An antibody Fv against PTS glucose transporter subunit IIA

The starting design is an antibody Fv that sits on PTS glucose transporter subunit IIA from Erysipelotrichales, mainly through CDR-H3, CDR-L1 and CDR-L2. All structures and outcomes here are computed predictions of the interface, not measurements.

Target, possibly one domain of the protein: MFKFLKNKSKKKILAPSEGYLMDLKSSKDELFSQKTLGDGFYIKMSDDKVYSPINGVVVSVFPTNHAFCIKGHNGEEIMVHIGVDTNLLNNGVIESKFKKGDEISEGDLLAEINLEEFKRLRIDAEVYVFILNNLEIDKDYRNDKSYVYDGDCILEMKE

Starting design: VH: QVHLQQSGAELMKPGASVKISCKASGYTFTDHLMEWVKQRPGHGLEWIGDIYPGNGKTNYNENFKGKATFTADSSSNTAYMQLSSLTSEDSAVYYCARSARSSDYVFLYWGQGTLVTVSA VL: DIVMTQSPSSLTVTAGEKVTMSCKSSQSDDENYSYSNLLTWYQQIPGQPPKLLIYWASIRYSGVPDRFTGSGSGTDFTLTINSVQAEDLAVYYCQNYYDGTVTFGAGTKLELK

Computed backbone of the complex, before any changes:
């Protein structure tokens, strides 16, 4: 009963990391700042851990673990993208236990980054969340505060 | 505004070498891979390889190892490709193209092309 | 070596018609990674360099008209133009990326009657 009611009302997109919440327009990546992937946000990470922003299924994993597409149980299709300058990444810099087809719950540890390698490669520790499937936003908390903790609700999507 | 300006057409003899330039503007030259692509009539597009101007690291298509050599000059924002031991098979239009930062090998901006003609 | 097979090699259609062209990759996903997401479509208008149309199989680049749609997964990909216009006269190339290597298809030439 309780899970049924929570799941039916939950189209929340949570912060995947602790850090400073940023507008996509500020991104150094032209494809991200132009929103060609869709609306969303990014976080200048204060920690080395990336958590899932939604409940769903991992539907794709990009080589080096720098991006994950997650299909939510309520129809959300999102991408979690770790870092800019992903051409510089080697295997082992971003580690994840998740593979295509895995179930994932909000707040699960999706990935861990090697901050020393990011610094050595001059890659900013940033995590992006894109809404890929043109869902309309019901409630928008992106302007409520500039610093967020993992699990803070950033967006609520319309059904 | 991102722009890639390539050097002009070259008429070359077999056995010679040629060096093609690609001058970049409108972005930070050292932040992006510079790609090189060959196009012969009837053969479509062939990826030659790339250079990361930030550290000089190169990657070559196996088919072009020994044929193509990439360099970059960060003081002039210019990438170069040298083709050695030219044959008629090297007659083509050659493009430079700049990759996106985070989209693996998505070529966002292309130079106008440089025609190389190898004839006796 | 990866092979990208495009079909047909050429099409002749009337303006306003729907066009579909195919790109097949010899490389599929593996247990760890979804390489099928790394497919790109380019348009090359005669006398011009290629232009980015679609990346990551289905994402339209900025400024690309919505009549262009990329779809597919695994090894089979499709570019669709819902209502062909005169300015769409071009050669269309698919491209994949696998393990540091970029491979193009041979292209599909679109001609208008």

Numbering is sequential along each chain rather than by an antibody scheme. CDR-H3 lies against target Asp29 to Phe32 and Val84 to Thr86. CDR-L1 follows target Ser60 to Pro63, while CDR-L2 covers target Leu31, Leu37, Phe62 and Met79. Each candidate is built on the running best, initially this design.

The first candidate changes light-chain asparagine 37 to arginine in CDR-L1, where the asparagine rests against target Phe62. The variant is predicted to perform better than the running best, and the change is kept. Arg37 retains that contact and hydrogen bonds to target Ser60, while light-chain Asn32 and Tyr33 gain hydrogen bonds to target Lys99 and Asn91, respectively. The longer side chain probably helps by reaching further across the target's strand.

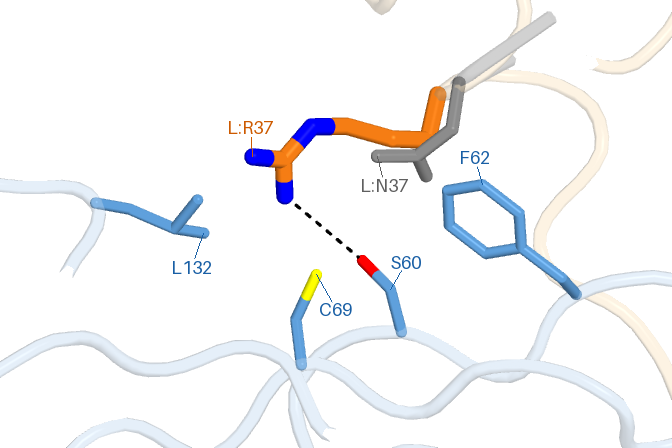
Light-chain asparagine 37 (gray) to arginine (orange), with target Ser60, Phe62, Cys69 and Leu132 in blue. Each close-up shows one of several predicted models, with close polar atoms joined by dashes; the description keeps to bonds found in a majority of the models.

Next comes light-chain serine 34 to alanine. This CDR-L1 serine touches target Ser60 and bonds to the backbone of target Val61 through both its backbone and its hydroxyl. Once the change is made, the binder is expected to grip far more loosely than the running best does, so serine stays. Alanine preserves the backbone pairing, but the hydroxyl's bond disappears, along with the loop's links to target Lys100 and Asn91. The hydroxyl likely holds the loop in register.

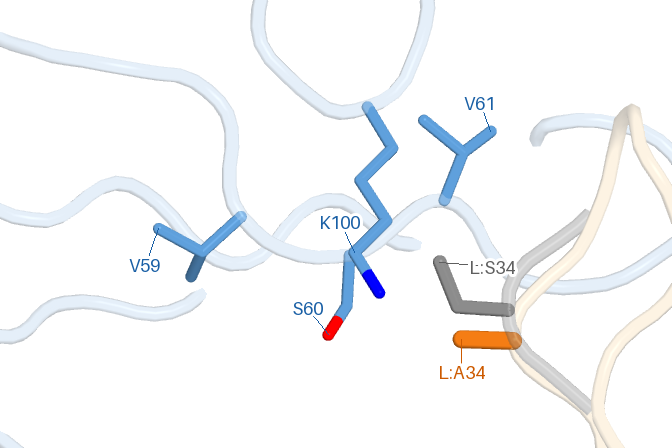
Light-chain serine 34 to alanine, with target Val59, Ser60, Val61 and Lys100.

Light-chain tyrosine 33 to serine replaces the neighboring ring, which lies across target Val61 to Thr64 and hydrogen bonds to target Asn91. With serine in place, the modelled target is engaged far worse than by the running best, and the change is dropped. The variant cannot be placed reliably, so its contacts are unknown. Serine is presumably too small to cover this surface.

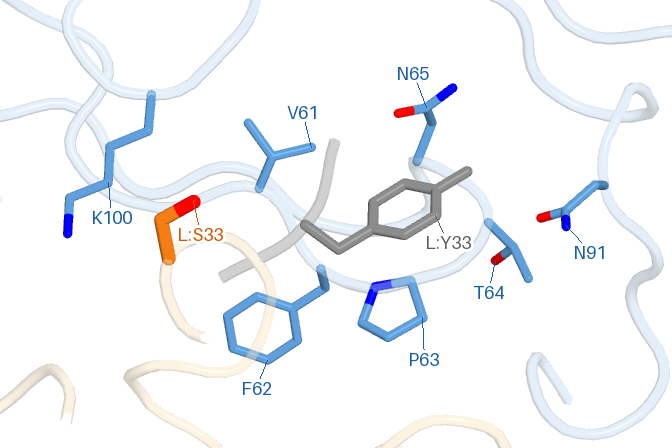
Light-chain tyrosine 33 to serine, laid onto the earlier design's pose, with target Val61 to Asn65, Asn91 and Lys100.

In CDR-H3, heavy-chain serine 103 to alanine alters a residue that only grazes target Asp29 and Leu31. Predicted affinity improves, making this the running best. Alanine merely brushes Leu31, but heavy-chain Asp104 gains contact with target Asn87 and a hydrogen bond to its backbone, while the loop gives up some contact with target Asp85 and His81. The benefit may come from how the loop settles.

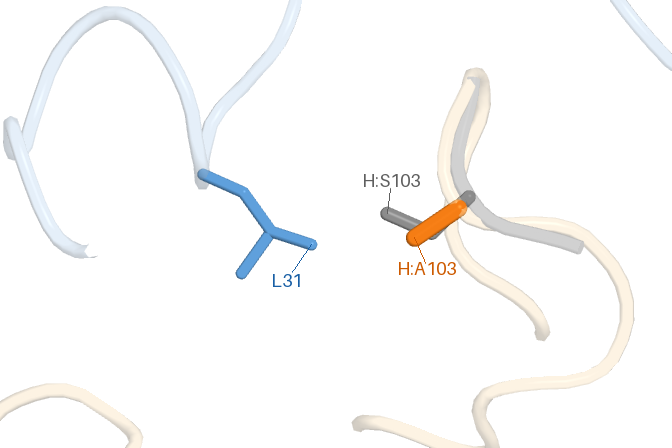
Heavy-chain serine 103 to alanine, with target Leu31.

Heavy-chain leucine 33 to phenylalanine enlarges a CDR-H1 side chain that leans on target Asn87. The variant is predicted to bind about as well as the running best, and leucine remains. The ring reaches target Leu88 too, but extra coverage of this short helix apparently adds little.

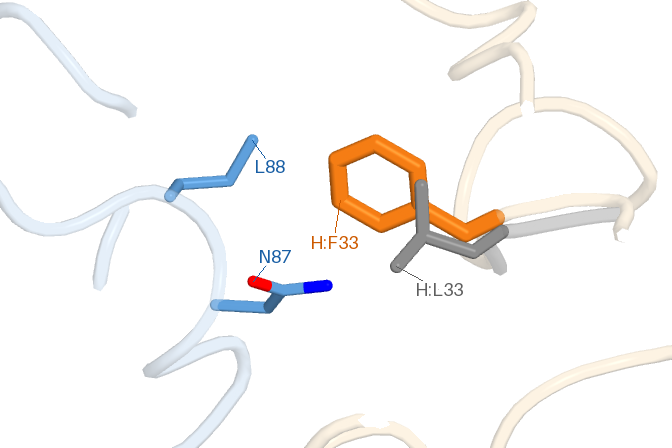
Heavy-chain leucine 33 to phenylalanine, with target Asn87 and Leu88.

The next candidate combines heavy-chain aspartate 104 to proline with light-chain alanine 57 to leucine. The CDR-H3 aspartate hydrogen bonds to target Thr86 and the Asn87 backbone, whereas the CDR-L2 alanine has no consistent contact. The model estimates that the pair boosts binding, and both changes are carried forward.

Pro104 rests on target Asn87 without those bonds, and Leu57 finds no lasting partner. Heavy-chain Ser102 trades a bond to the target Asp85 backbone for backbone pairing with target Val84, and light-chain Glu31 gains a salt bridge to target Lys99. Light-chain Tyr33 and Arg37 lose their hydrogen bonds to the target. Proline may stiffen CDR-H3 in a useful shape, but neither change can be credited alone.

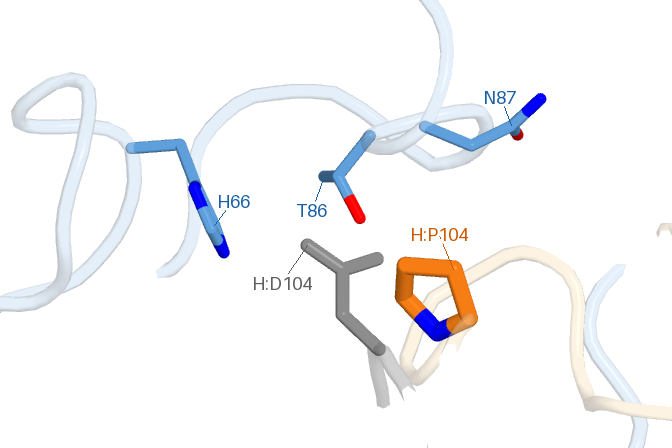
Heavy-chain aspartate 104 to proline, with target His66, Thr86 and Asn87.

Light-chain tryptophan 56 to alanine removes a CDR-L2 ring that contacts target Leu37, Phe62, Met79 and His81. The variant is computed to perform far worse than the running best and is set aside. Alanine makes no stable contact, and heavy-chain contacts around target Thr86 to Leu88 also shift. This largely hydrophobic patch probably needs a broad side chain to shield it from water.

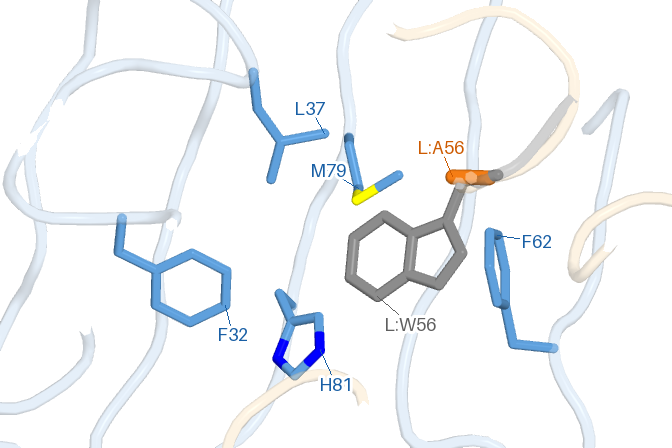
Light-chain tryptophan 56 to alanine, with target Phe32, Leu37, Phe62, Met79 and His81.

Another candidate pairs heavy-chain proline 104 to aspartate with light-chain arginine 37 to leucine. The proline touches target Asn87, and the arginine lies against target Ser60 and Phe62. With both changes made, the binder is expected to grip more loosely than the running best does, so neither is kept. Leu37 touches the same residues and Asp104 bonds to the Asn87 backbone, but the pairing with target Val84 and the salt bridge to target Lys99 vanish. Both appeared when proline came in, which fits a role in loop shape, although the leucine may share the cost.

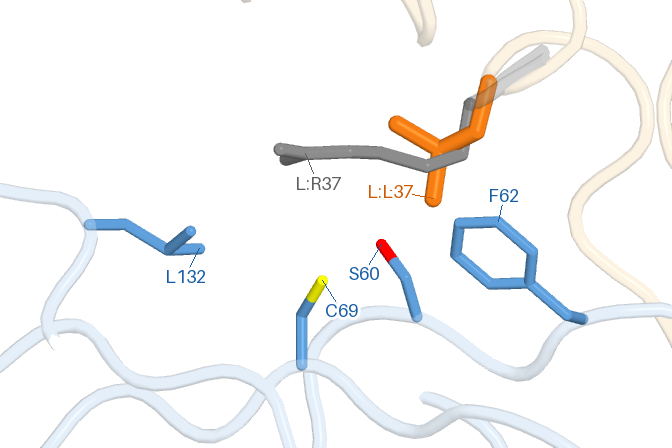
Light-chain arginine 37 to leucine, with target Ser60, Phe62, Cys69 and Leu132.

Light-chain asparagine 32 to alanine takes away a CDR-L1 amide that hydrogen bonds to target Lys99. With alanine in place, the target is predicted to be engaged about as well as by the running best, which stands. Alanine skims target Val61, the salt bridges to target Lys99 and Lys100 are lost, and heavy-chain Tyr109 gains a hydrogen bond to target Glu30. That gain may compensate, or the lysine contacts may be worth little.

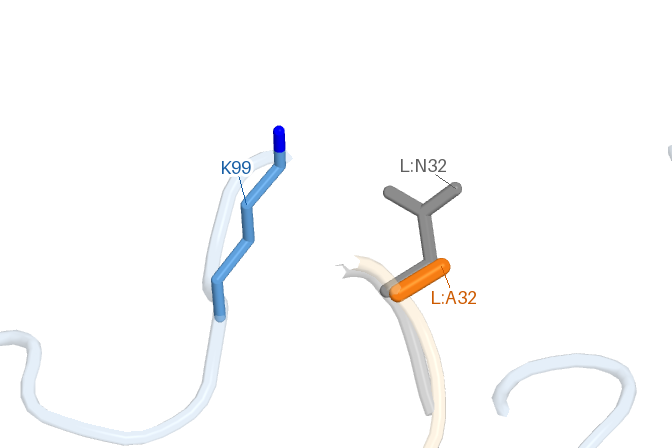
Light-chain asparagine 32 to alanine, with target Lys99.

Heavy-chain histidine 32 to tyrosine changes a CDR-H1 residue in faint contact with target Glu30. Computed affinity holds steady, and histidine is retained. Tyrosine only brushes target Lys28 and Glu30, and light-chain Glu31 loses its salt bridge to target Lys99. Either ring seems too peripheral to matter much.

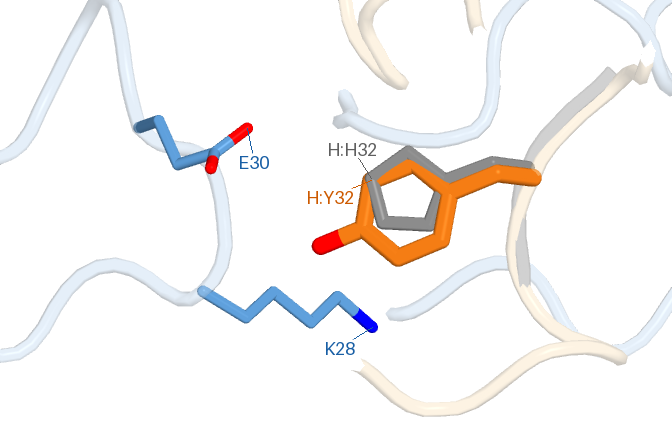
Heavy-chain histidine 32 to tyrosine, with target Lys28 and Glu30.

Light-chain tyrosine 35 to proline swaps out a CDR-L1 ring that sits on target Pro63. The variant is predicted to bind less avidly than the running best and is not adopted. The new proline makes no sustained contact and light-chain Tyr33 slips off target Val61, although light-chain Glu31 gains a backbone bond to target Lys100. Aromatic rings stack well on proline, so lost packing is a plausible cause, as is a constrained loop backbone.

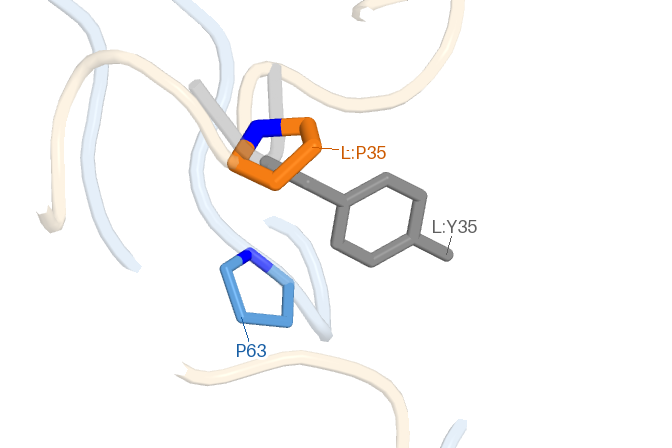
Light-chain tyrosine 35 to proline, with target Pro63.

Light-chain tyrosine 33 to phenylalanine comes together with light-chain arginine 37 to leucine. The tyrosine covers target Val61 to Pro63, and the arginine meets target Ser60 and Phe62. The model estimates that binding is greatly diminished, so both are discarded. The replacements touch the same residues, yet light-chain Trp56 loses target His81, light-chain Glu31 loses target Lys99, and heavy-chain Arg101 loses target Lys28. Local contacts do not explain so large a drop. The missing hydroxyl may matter, but its effect is not separated from the leucine's.

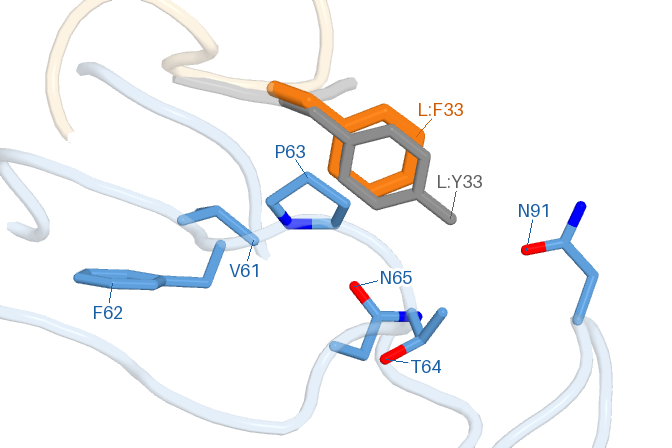
Light-chain tyrosine 33 to phenylalanine, with target Val61 to Asn65 and Asn91.

Light-chain asparagine 32 to tyrosine revisits the amide bonded to target Lys99. The variant is predicted to perform on par with the running best, so asparagine stays. The ring lies against the lysine in place of the hydrogen bond. Since alanine is also tolerated, this position appears to have little preference for size.

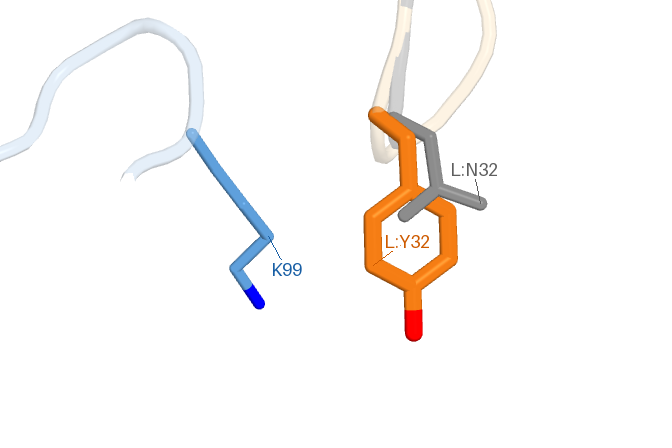
Light-chain asparagine 32 to tyrosine, with target Lys99.

Light-chain serine 62 to threonine adds a methyl group to a CDR-L2 residue that hydrogen bonds to target Gln34. The binder is expected to grip about as tightly as the running best does, and the change is not kept. Threonine makes the same bond, and its methyl apparently neither helps nor clashes.

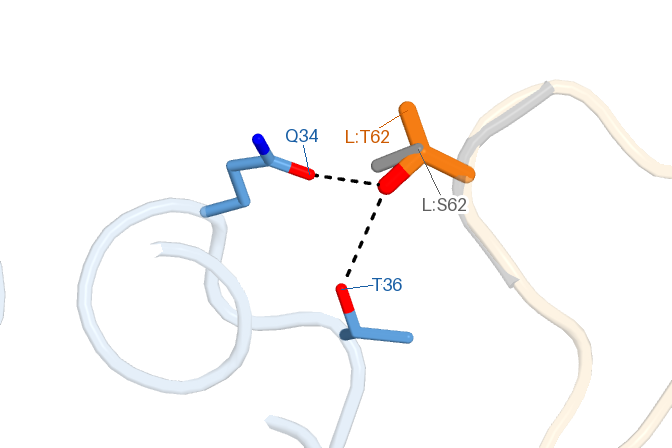
Light-chain serine 62 to threonine, with target Gln34 and Thr36.

The best design overall carries heavy-chain Ala103 and Pro104 with light-chain Arg37 and Leu57. It is predicted to bind far better than the starting design, and its interface is modelled with confidence.

Final design: VH: QVHLQQSGAELMKPGASVKISCKASGYTFTDHLMEWVKQRPGHGLEWIGDIYPGNGKTNYNENFKGKATFTADSSSNTAYMQLSSLTSEDSAVYYCARSARSAPYVFLYWGQGTLVTVSA VL: DIVMTQSPSSLTVTAGEKVTMSCKSSQSDDENYSYSRLLTWYQQIPGQPPKLLIYWLSIRYSGVPDRFTGSGSGTDFTLTINSVQAEDLAVYYCQNYYDGTVTFGAGTKLELK

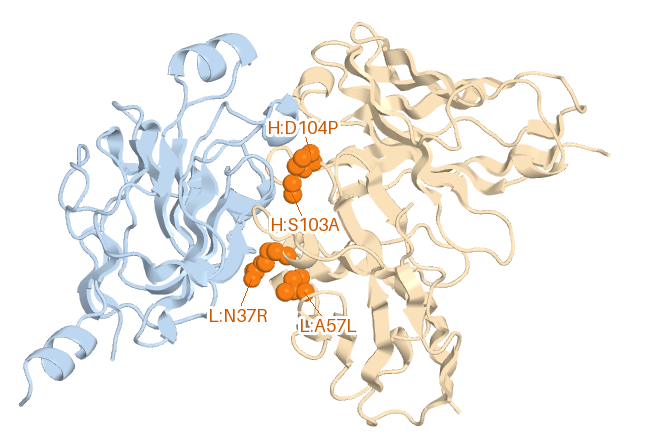
The whole final complex, with the target pale blue, the binder pale orange and side chains that differ from the start as orange spheres.

The predictions favor a binder that covers the hydrophobic surface around target Phe62 with light-chain aromatics: Trp56 over Leu37, Phe62 and Met79, Tyr33 along Val61 to Pro63, and Tyr35 on Pro63. They also favor the small hydroxyl of light-chain Ser34 against the target Val61 backbone, and the long side chain of light-chain Arg37 beside target Ser60. In the heavy chain, Arg98 and Arg101 pair with target Glu30 and Asp85, and Ser102 bonds to target Asp29, though these positions are untested. Next to them, Ala103 is preferred, as is Pro104 when introduced with light-chain Leu57.

The predictions argue against shrinking those aromatics, removing the Ser34 hydroxyl, or using either tested combination with light-chain Leu37. They show little to gain from the substitutions tried at heavy-chain positions 32 and 33 or light-chain positions 32 and 62.